# Designing an antibody Fv against a thiamine-binding protein

The target is a thiamine-binding protein from Micrococcales.

Target sequence: MIVAFSIAPGSPDESGSYAAAVAEAVRIVRSSGLPHETNAMFTNIEGEWDEVFGVLKQCTEAMTAHHPRVSLVVKADIRPGHTGMLTSKVRRIDEVLGEG

Starting Fv, with each chain numbered sequentially: VH: QVQLQQSDAELVKPGASVKISCKASGYTATKSVLHWAKQKPEQGLEWIGYIRASLGDLKYNEKFKGKATLTADKSSSTAYMQLNSLTSEDSAVYFCKRPPFYHWGQGTTLTVSS VL: DIQMTQSPASLSVSVGETVTITCRASENINGVIAWYQQKQGKSPQLLVYAANYLKDGVPSRFSGSGSGTQYSLKINSLQSEDFGSYYCQHLDEESATFGGGTRLEIK

Structure prediction before any mutation:
Amino acid sequence: MIVAFSIAPGSPDESGSYAAAVAEAVRIVRSSGLPHETNAMFTNIEGEWDEVFGVLKQCTEAMTAHHPRVSLVVKADIRPGHTGMLTSKVRRIDEVLGEG
Amino acid sequence: QVQLQQSDAELVKPGASVKISCKASGYTATKSVLHWAKQKPEQGLEWIGYIRASLGDLKYNEKFKGKATLTADKSSSTAYMQLNSLTSEDSAVYFCKRPPFYHWGQGTTLTVSS
Amino acid sequence: DIQMTQSPASLSVSVGETVTITCRASENINGVIAWYQQKQGKSPQLLVYAANYLKDGVPSRFSGSGSGTQYSLKINSLQSEDFGSYYCQHLDEESATFGGGTRLEIK
């Protein structure tokens, strides 16, 4: 499955920024070893259910340790029997566009 | 505790090849990235490479290109590392490991002896 | 490729002491570092991930810290079961490197 998620504390830090909290979650994802990609709005992770949601749980717990409220948004694309979807989706789009 | 079961210890002669297996529980374990590492006594850990079976994606540490060949069999949920042209320098414990947060196999001891 | 320089290579200490092991990366690794404990004859066991997150079940006397290129593992109030080897590792989709290891011996 591929999961796109966005996680943020309920309130910004003292400077009005969410960046430190979001960077913490991205660091946990990178350290997980699962295939991933971060864009402007979401972090994408590919893996099996327990693998992906285990990482999301760690991100959530890390954030709730320092924040009284956390907002988590998750979208999952679940295709039984399909794997490598992060790279294959991009490659397929490139093939359609004729860029390679 | 450990979801990865590696094949038994091997004793082989120089010049031979060996194939070490790493079996994961169920299909899902071979769908993610699997890493391999070498540990010689007193020399620490060296990364060999990874296989991402879902993409047929491979990467080798340059030191192990030509020495190691990584493959996977999705039907048996088993990954393999073949080591070729064995010498005494290949005597080590070999580990497989998988995400998330890296679970290790128990290790496979390889002894290359004349 | 990223290189990890771990120090010290070995350390002899008494139970109850505090130990600090360091790893220096050749470039910024943004906290993508893990610490492992390995008992003789066993596989490595994860202690700390993402520089400072303790794996569930690991005693709170272990802690990780650092940023950029400099990272540390600290063991407070060392126990007899803490002897063994310790390794740092940076592992990203493009890079994988272990530190040289630290052998911790208990007097």
């Amino acid at each position: 499955m591929i999961v796109a998620f966005s996680i943020a504390p309920g309130s910004p830090d003292e400077s009005g920024s969410y960046a430190a909290a979001v960077a913490e979650a991205v660091r946990i994802v990178r350290s997980s070893g699962l295939p991933h990609e971060t864009n402007a709005m979401f972090t994408n992770i590919e893996g099996e259910w327990d693998e992906v949601f285990g990482v999301l749980k760690q991100c959530t717990e890390a954030m709730t340790a320092h924040h009284p409220r956390v907002s988590l948004v998750v979208k999952a694309d679940i295709r039984p029997g399909h794997t490598g979807m992060l790279t294959s989706k991009v490659r397929r789009i490139d093939e359609v566009l004729g860029e390679g | 505790q450990v979801q990865l079961q590696q094949s038994d210890a091997e004793l082989v002669k120089p010049g031979a090849s060996v194939k070490i297996s790493c079996k994961a529980s169920g299909y899902t374990a071979t769908k993610s990235v699997l890493h391999w590492a070498k540990q010689k006594p007193e020399q620490g850990l060296e990364w060999i490479g990874y296989i991402r079976a879902s993409l047929g994606d491979l990467k080798y540490n340059e030191k192990f290109k030509g020495k190691a060949t990584l493959t996977a069999d999705k039907s048996s949920s088993t990954a393999y590392m073949q080591l070729n042209s064995l010498t005494s320098e290949d005597s080590a414990v070999y580990f497989c490991k998988r995400p998330p947060f890296y679970h290790w196999g128990q290790g496979t001891t390889l002894t290359v002896s004349s | 490729d990223i290189q990890m320089t771990q120090s010290p290579a070995s350390l002899s200490v008494s139970v109850g002491e505090t130990v600090t092991i360091t790893c220096r990366a050749s470039e910024n690794i943004n906290g993508v570092i893990a610490w492992y404990q390995q008992k003789q004859g066993k596989s490595p066991q994860l202690l700390v991930y993402a520089a400072n997150y303790l794996k569930d079940g690991v005693p709170s006397r272990f802690s990780g810290s650092g940023s950029g290129t400099q990272y540390s593992l600290k063991i407070n109030s060392l126990q007899s079961e803490d002897f063994g080897s310790y390794y740092c590792q940076h592992l990203d989709e493009e890079s994988a490197t272990f530190g040289g290891g630290t052998r911790l011996e208990i007097k």

All structures and outcomes here come from computation and interface scoring, not from experiment.

## Heavy-chain serine 54 to tryptophan

Heavy-chain Ser54 rests against target Thr83, so what does a much larger side chain do there?

The candidate is about level with its parent by the score and is not kept. Trp54 touches Thr83 and hydrogen-bonds to it, but gains no other partner, which may explain why the bulk adds little.

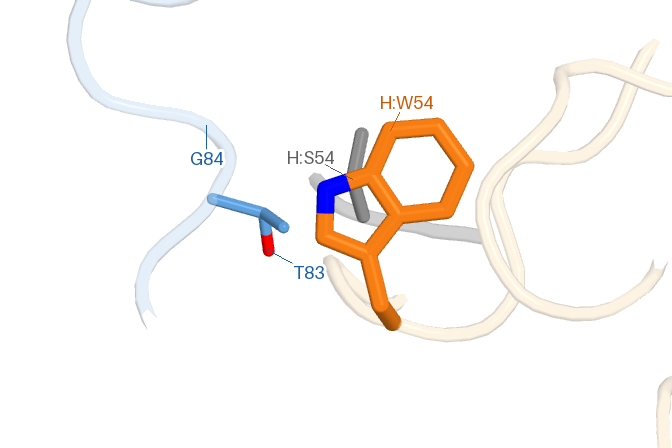
Heavy-chain serine 54 to tryptophan beside target Thr83 and Gly84, with the old side chain gray, the new one orange and the target blue. These views use one predicted model apiece and draw its polar contacts as dashes; some don't hold up in repeat predictions, and the text doesn't count them.

## Light-chain valine 32 to tryptophan and alanine 51 to tryptophan

What happens when tryptophans replace light-chain Val32, which contacts target Arg30, and Ala51, which grazes target Arg27?

By the score, the result is far inferior. No reliable pose emerges; one or both rings probably crowd the target helix.

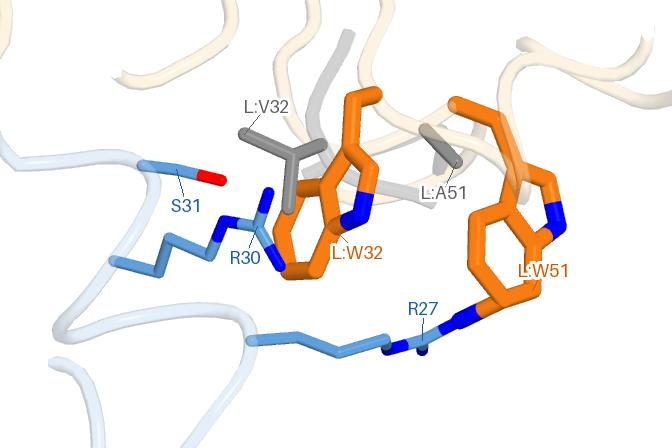
Light-chain valine 32 to tryptophan and alanine 51 to tryptophan, with target Arg27, Arg30 and Ser31.

## Light-chain asparagine 30 to aspartate

Light-chain Asn30 only brushes target Arg27 and Arg30; how does a negative charge fare there?

This candidate is superior by the score and becomes the parent. Asp30 forms a salt bridge with target Arg30, and light-chain Asp92 gains one too. Aspartate is nearly the size of asparagine, so charge pairing is the likely benefit.

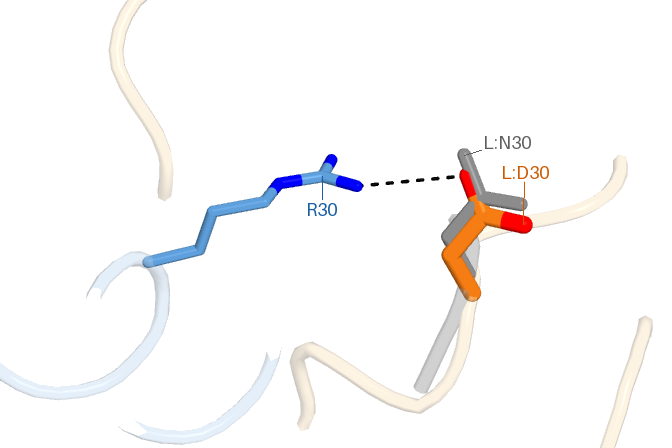
Light-chain asparagine 30 to aspartate, with target Arg30.

## Heavy-chain threonine 28 to aspartate

What does aspartate do in place of heavy-chain Thr28, which has no lasting target contact?

The score is essentially unchanged, and the parent stays. Heavy-chain Val33 picks up target Pro35, but Asp28 itself finds no partner, so its charge presumably goes unused.

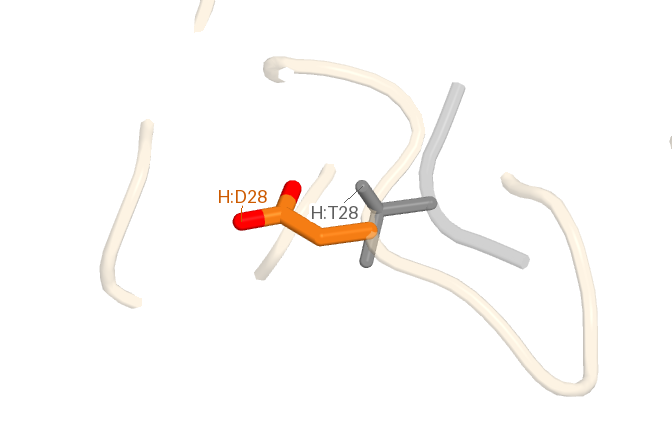
Heavy-chain threonine 28 to aspartate, with no target residue near enough to draw.

## Heavy-chain proline 100 to alanine and light-chain tyrosine 53 to leucine

Heavy-chain Pro100 lies against target Leu34 and Glu51. Light-chain Tyr53 hydrogen-bonds to target Glu24 and also contacts Ile28 and Ala62. What follows when both rings go?

The pair is inferior by the score. The pose moves, and Leu53 keeps the nonpolar contacts but loses Glu24. Ala100 makes a backbone hydrogen bond to target Ser32, while heavy-chain Phe101 loses its own. Either replacement could be responsible.

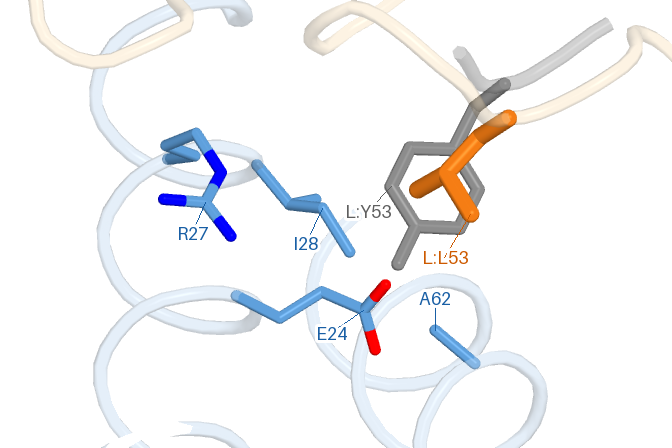
Light-chain tyrosine 53 to leucine, with target Glu24, Arg27, Ile28 and Ala62.

## Heavy-chain leucine 34 to serine and light-chain glutamate 94 to leucine

Neither heavy-chain Leu34 nor light-chain Glu94 consistently touches the target; does replacing them matter?

Candidate and parent are comparable by the score, so the parent remains. Leu94 reaches target Val90, Ser34 stays out of contact, and heavy-chain Lys31 gains a salt bridge to target Glu48. The contacts do not explain why these additions bring no advantage.

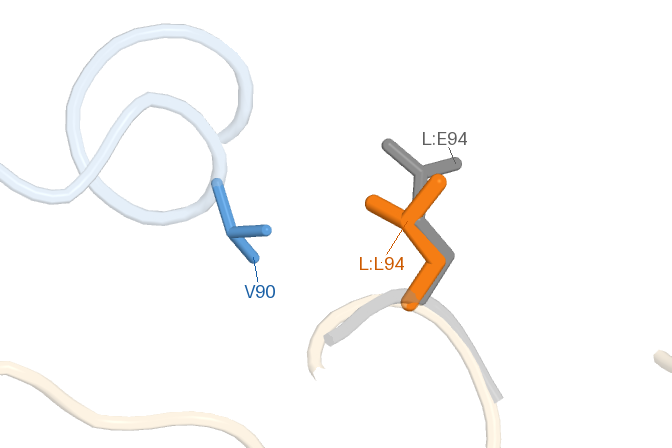
Light-chain glutamate 94 to leucine near target Val90, with the parent overlaid on the new pose.

## Heavy-chain proline 99 to serine and proline 100 to alanine

In heavy-chain CDR-H3, Pro99 meets target Gly33 and Leu34, while Pro100 meets Leu34 and Glu51. How does the loop fare without these prolines?

It comes out inferior by the score. Ser99 retains only Gly33, and the backbone bond to target Ser32 again passes from heavy-chain Phe101 to Ala100. Proline restricts the backbone, so the loop may have lost a useful shape.

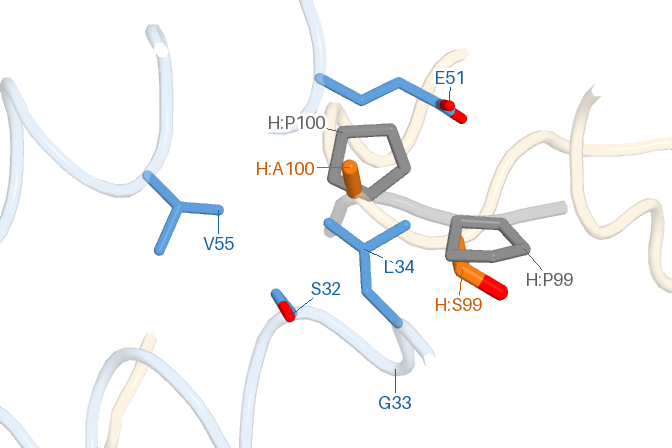
Heavy-chain proline 99 to serine and proline 100 to alanine, with target Ser32, Gly33, Leu34 and Glu51.

## Heavy-chain phenylalanine 101 to asparagine and tyrosine 102 to arginine

Heavy-chain Phe101 contacts target Ile28, Ser31, Ser32, Val55 and Gln58, with a backbone bond to Ser32. Heavy-chain Tyr102 covers target Gly33. What comes of exchanging both aromatics for strongly polar residues?

The candidate is far inferior by the score and cannot be placed on the target with confidence. Lost ring packing is a plausible cause, though the two effects cannot be separated here.

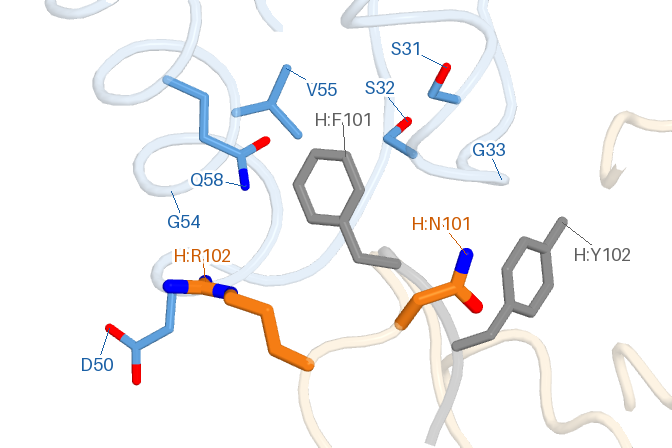
Heavy-chain phenylalanine 101 to asparagine and tyrosine 102 to arginine, with target Ser31, Ser32, Gly33, Val55 and Gln58.

## Heavy-chain proline 100 to serine and light-chain tyrosine 53 to tryptophan

What if serine replaces heavy-chain Pro100, against target Leu34 and Glu51, while tryptophan replaces light-chain Tyr53, against target Glu24, Ile28 and Ala62?

The score rates this combination inferior. Trp53 preserves tyrosine's contacts, hydrogen bond included, and adds target Ala65. Ser100 hardly reaches the target, and heavy-chain Phe101 loses its backbone bond. This suggests trouble at position 100 without isolating it.

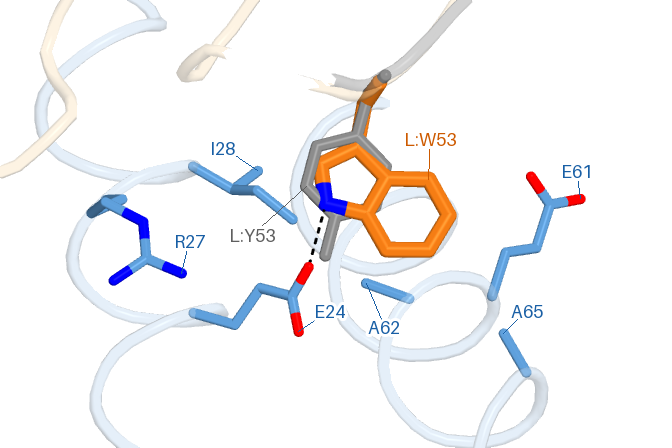
Light-chain tyrosine 53 to tryptophan, with target Glu24, Ile28, Ala62 and Ala65.

## Heavy-chain arginine 52 to phenylalanine

Heavy-chain Arg52 leans on target Pro35 and forms a salt bridge with target Glu46; how does a nonpolar ring compare?

Phenylalanine is inferior by the score. It keeps the Pro35 contact but offers Glu46 neither a charge nor a hydrogen bond, which probably accounts for the loss.

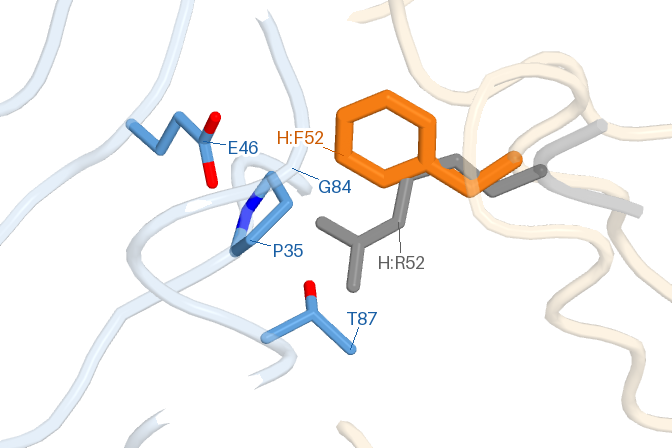
Heavy-chain arginine 52 to phenylalanine, with target Pro35, Glu46, Gly84 and Thr87.

## Heavy-chain leucine 55 to alanine and phenylalanine 101 to leucine

Heavy-chain Leu55 touches target Gly84 and Thr87, and heavy-chain Phe101 spans the target helices bearing Ser32 and Val55. What does shrinking both do?

By the score it makes little difference, and the parent is retained. Ala55 only skims target Thr83. Leu101 loses the Ser32 bond and settles against target Asp50, Glu51 and Gly54, while heavy-chain Arg98 gains a salt bridge to Asp50. The new contacts may offset those lost.

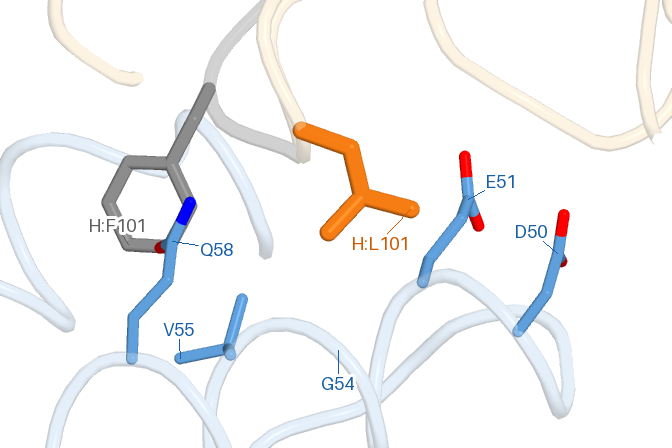
Heavy-chain phenylalanine 101 to leucine near target Asp50, Glu51 and Gly54, with the parent overlaid on the new pose.

## Heavy-chain proline 100 to isoleucine

How does a branched hydrophobic residue serve where heavy-chain Pro100 meets target Leu34 and Glu51?

It proves inferior by the score. Ile100 merely grazes target Ser32, heavy-chain Pro99 leaves Leu34, and heavy-chain Phe101 loses its backbone bond. Proline's shape, more than its hydrophobicity, seems to position the neighbors.

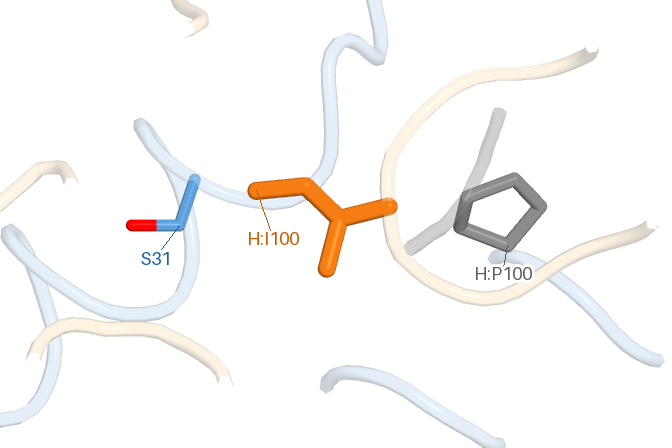
Heavy-chain proline 100 to isoleucine near target Ser31, with the parent overlaid on the new pose.

## Heavy-chain tyrosine 102 to isoleucine

Heavy-chain Tyr102 lies over target Gly33; what happens with isoleucine instead?

The result is far inferior by the score. Ile102 holds no stable contact, the Fv repositions, and heavy-chain Pro99 and Pro100 both leave target Leu34. A flat ring probably suits the backbone exposed at glycine and helps seat the whole loop.

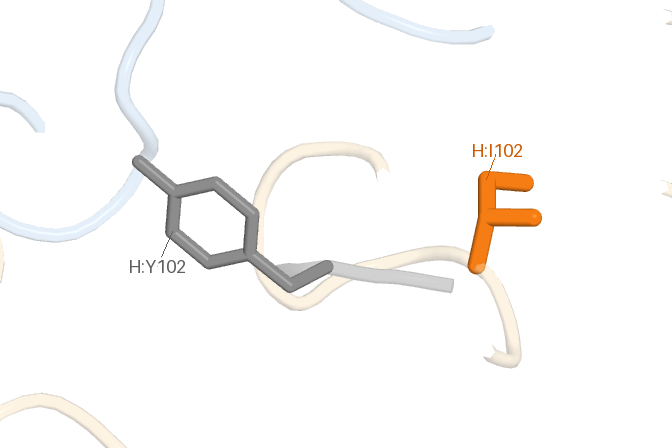
Heavy-chain tyrosine 102 to isoleucine, with the parent overlaid on the new pose and no target residue near enough to draw.

## Light-chain valine 32 to tryptophan

What if light-chain Val32, against target Arg30, is the only residue to become tryptophan?

By the score, this candidate is far inferior. Again there is no dependable pose, so this replacement is damaging even without light-chain Trp51. Space beside Arg30 is probably tight.

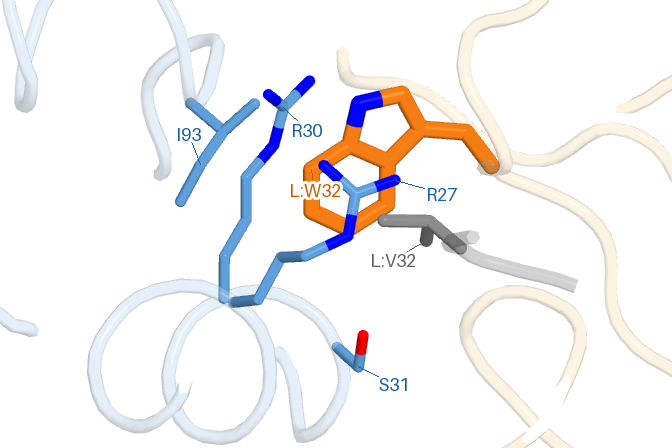
Light-chain valine 32 to tryptophan, with target Arg27, Arg30, Ser31 and Ile93.

## Light-chain tyrosine 53 to aspartate

Light-chain Tyr53 hydrogen-bonds to target Glu24 and covers target Ile28 and Ala62; how does a short acidic residue compare?

Aspartate is inferior by a wide margin on the score. It loses Ile28 and Ala62 and puts a negative charge close to Glu24, while some heavy-chain contacts also disappear. Repulsion and lost packing likely both contribute.

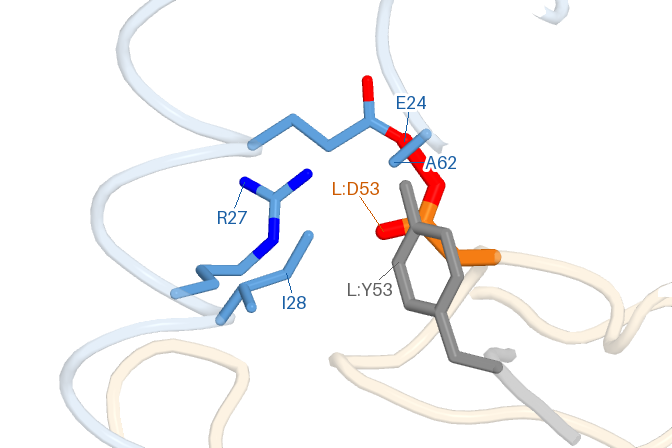
Light-chain tyrosine 53 to aspartate, with target Glu24, Arg27, Ile28 and Ala62.

## Heavy-chain arginine 52 to tyrosine and leucine 55 to alanine

Heavy-chain Arg52 engages target Pro35 and Glu46, and heavy-chain Leu55 touches target Gly84 and Thr87. What do tyrosine and alanine do together?

The pair is superior by the score, and this candidate becomes the parent. Tyr52 rests against Pro35 and Gly84 and hydrogen-bonds to Glu46 and the Gly84 backbone. Ala55 keeps leucine's partners, and heavy-chain Val33 gains Pro35. Tyrosine's hydroxyl plausibly supplies what phenylalanine lacks, and alanine may make room, but neither replacement is tested alone.

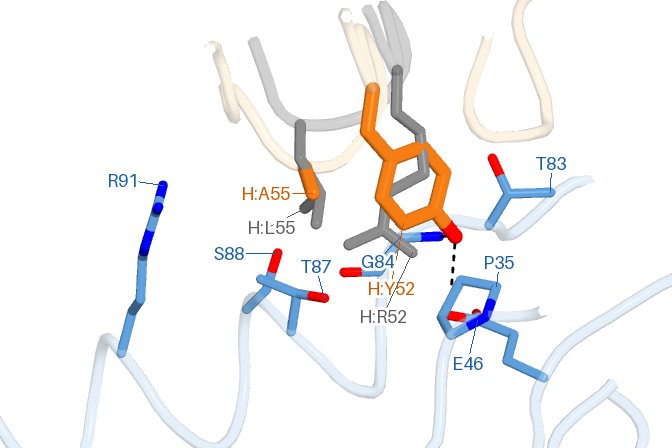
Heavy-chain arginine 52 to tyrosine and leucine 55 to alanine, with target Pro35, Glu46, Gly84 and Thr87.

## Heavy-chain glycine 56 to aspartate and proline 99 to tyrosine

Heavy-chain Gly56 has no regular target partner, whereas heavy-chain Pro99 sits on target Gly33 and Leu34. How does replacing both turn out?

The score marks it far inferior to the parent. Asp56 remains unengaged, and Tyr99 meets target Ser31, Ser32 and Gly33 in an altered pose. Heavy-chain Tyr52 and Phe101 lose their bonds to the target backbone. The bulky ring may displace the loop, although aspartate could share the blame.

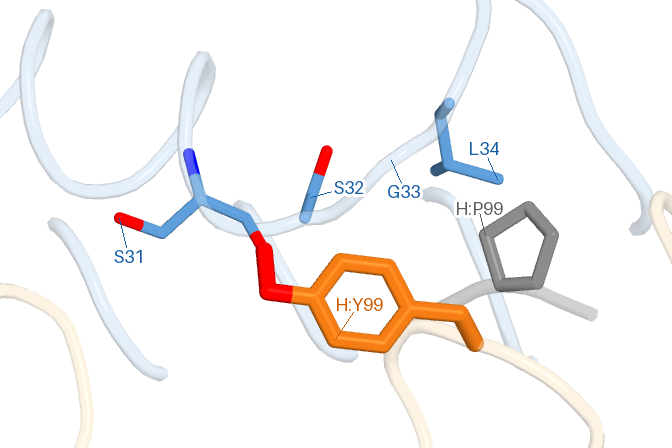
Heavy-chain proline 99 to tyrosine, with target Ser31, Ser32, Gly33 and Leu34.

## The resulting design

The best design carries light-chain asparagine 30 to aspartate, heavy-chain arginine 52 to tyrosine and heavy-chain leucine 55 to alanine. It is far superior to the start by the score, and its interface is predicted with moderate confidence.

Final sequence: VH: QVQLQQSDAELVKPGASVKISCKASGYTATKSVLHWAKQKPEQGLEWIGYIYASAGDLKYNEKFKGKATLTADKSSSTAYMQLNSLTSEDSAVYFCKRPPFYHWGQGTTLTVSS VL: DIQMTQSPASLSVSVGETVTITCRASENIDGVIAWYQQKQGKSPQLLVYAANYLKDGVPSRFSGSGSGTQYSLKINSLQSEDFGSYYCQHLDEESATFGGGTRLEIK

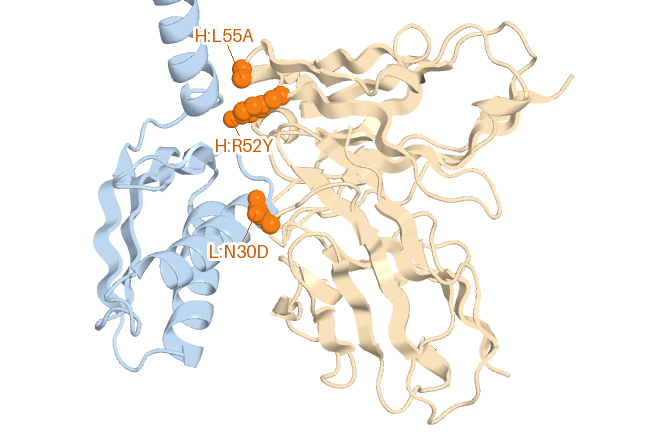
The final complex, with the target pale blue, the binder pale orange and side chains that differ from the start as orange spheres.

## What does this target want from a binder?

On the light-chain side, the predictions favor aspartate at position 30, joining Asp92 against target Arg30, and a compact valine at 32. Light-chain position 53 appears to need a ring that covers target Ile28 and Ala62 while hydrogen-bonding to Glu24.

On the heavy-chain side, they favor Tyr52 together with Ala55, combining packing with a polar partner for target Glu46. They also favor keeping heavy-chain Pro99, Pro100 and Tyr102 against the target loop at Gly33 and Leu34. Heavy-chain Phe101 contacts the neighboring helices, though leucine is tolerated there alongside Ala55.

The predictions argue against tryptophan at light-chain 32, a negative charge facing target Glu24, a purely nonpolar ring facing target Glu46, and replacing the CDR-H3 prolines or tyrosine.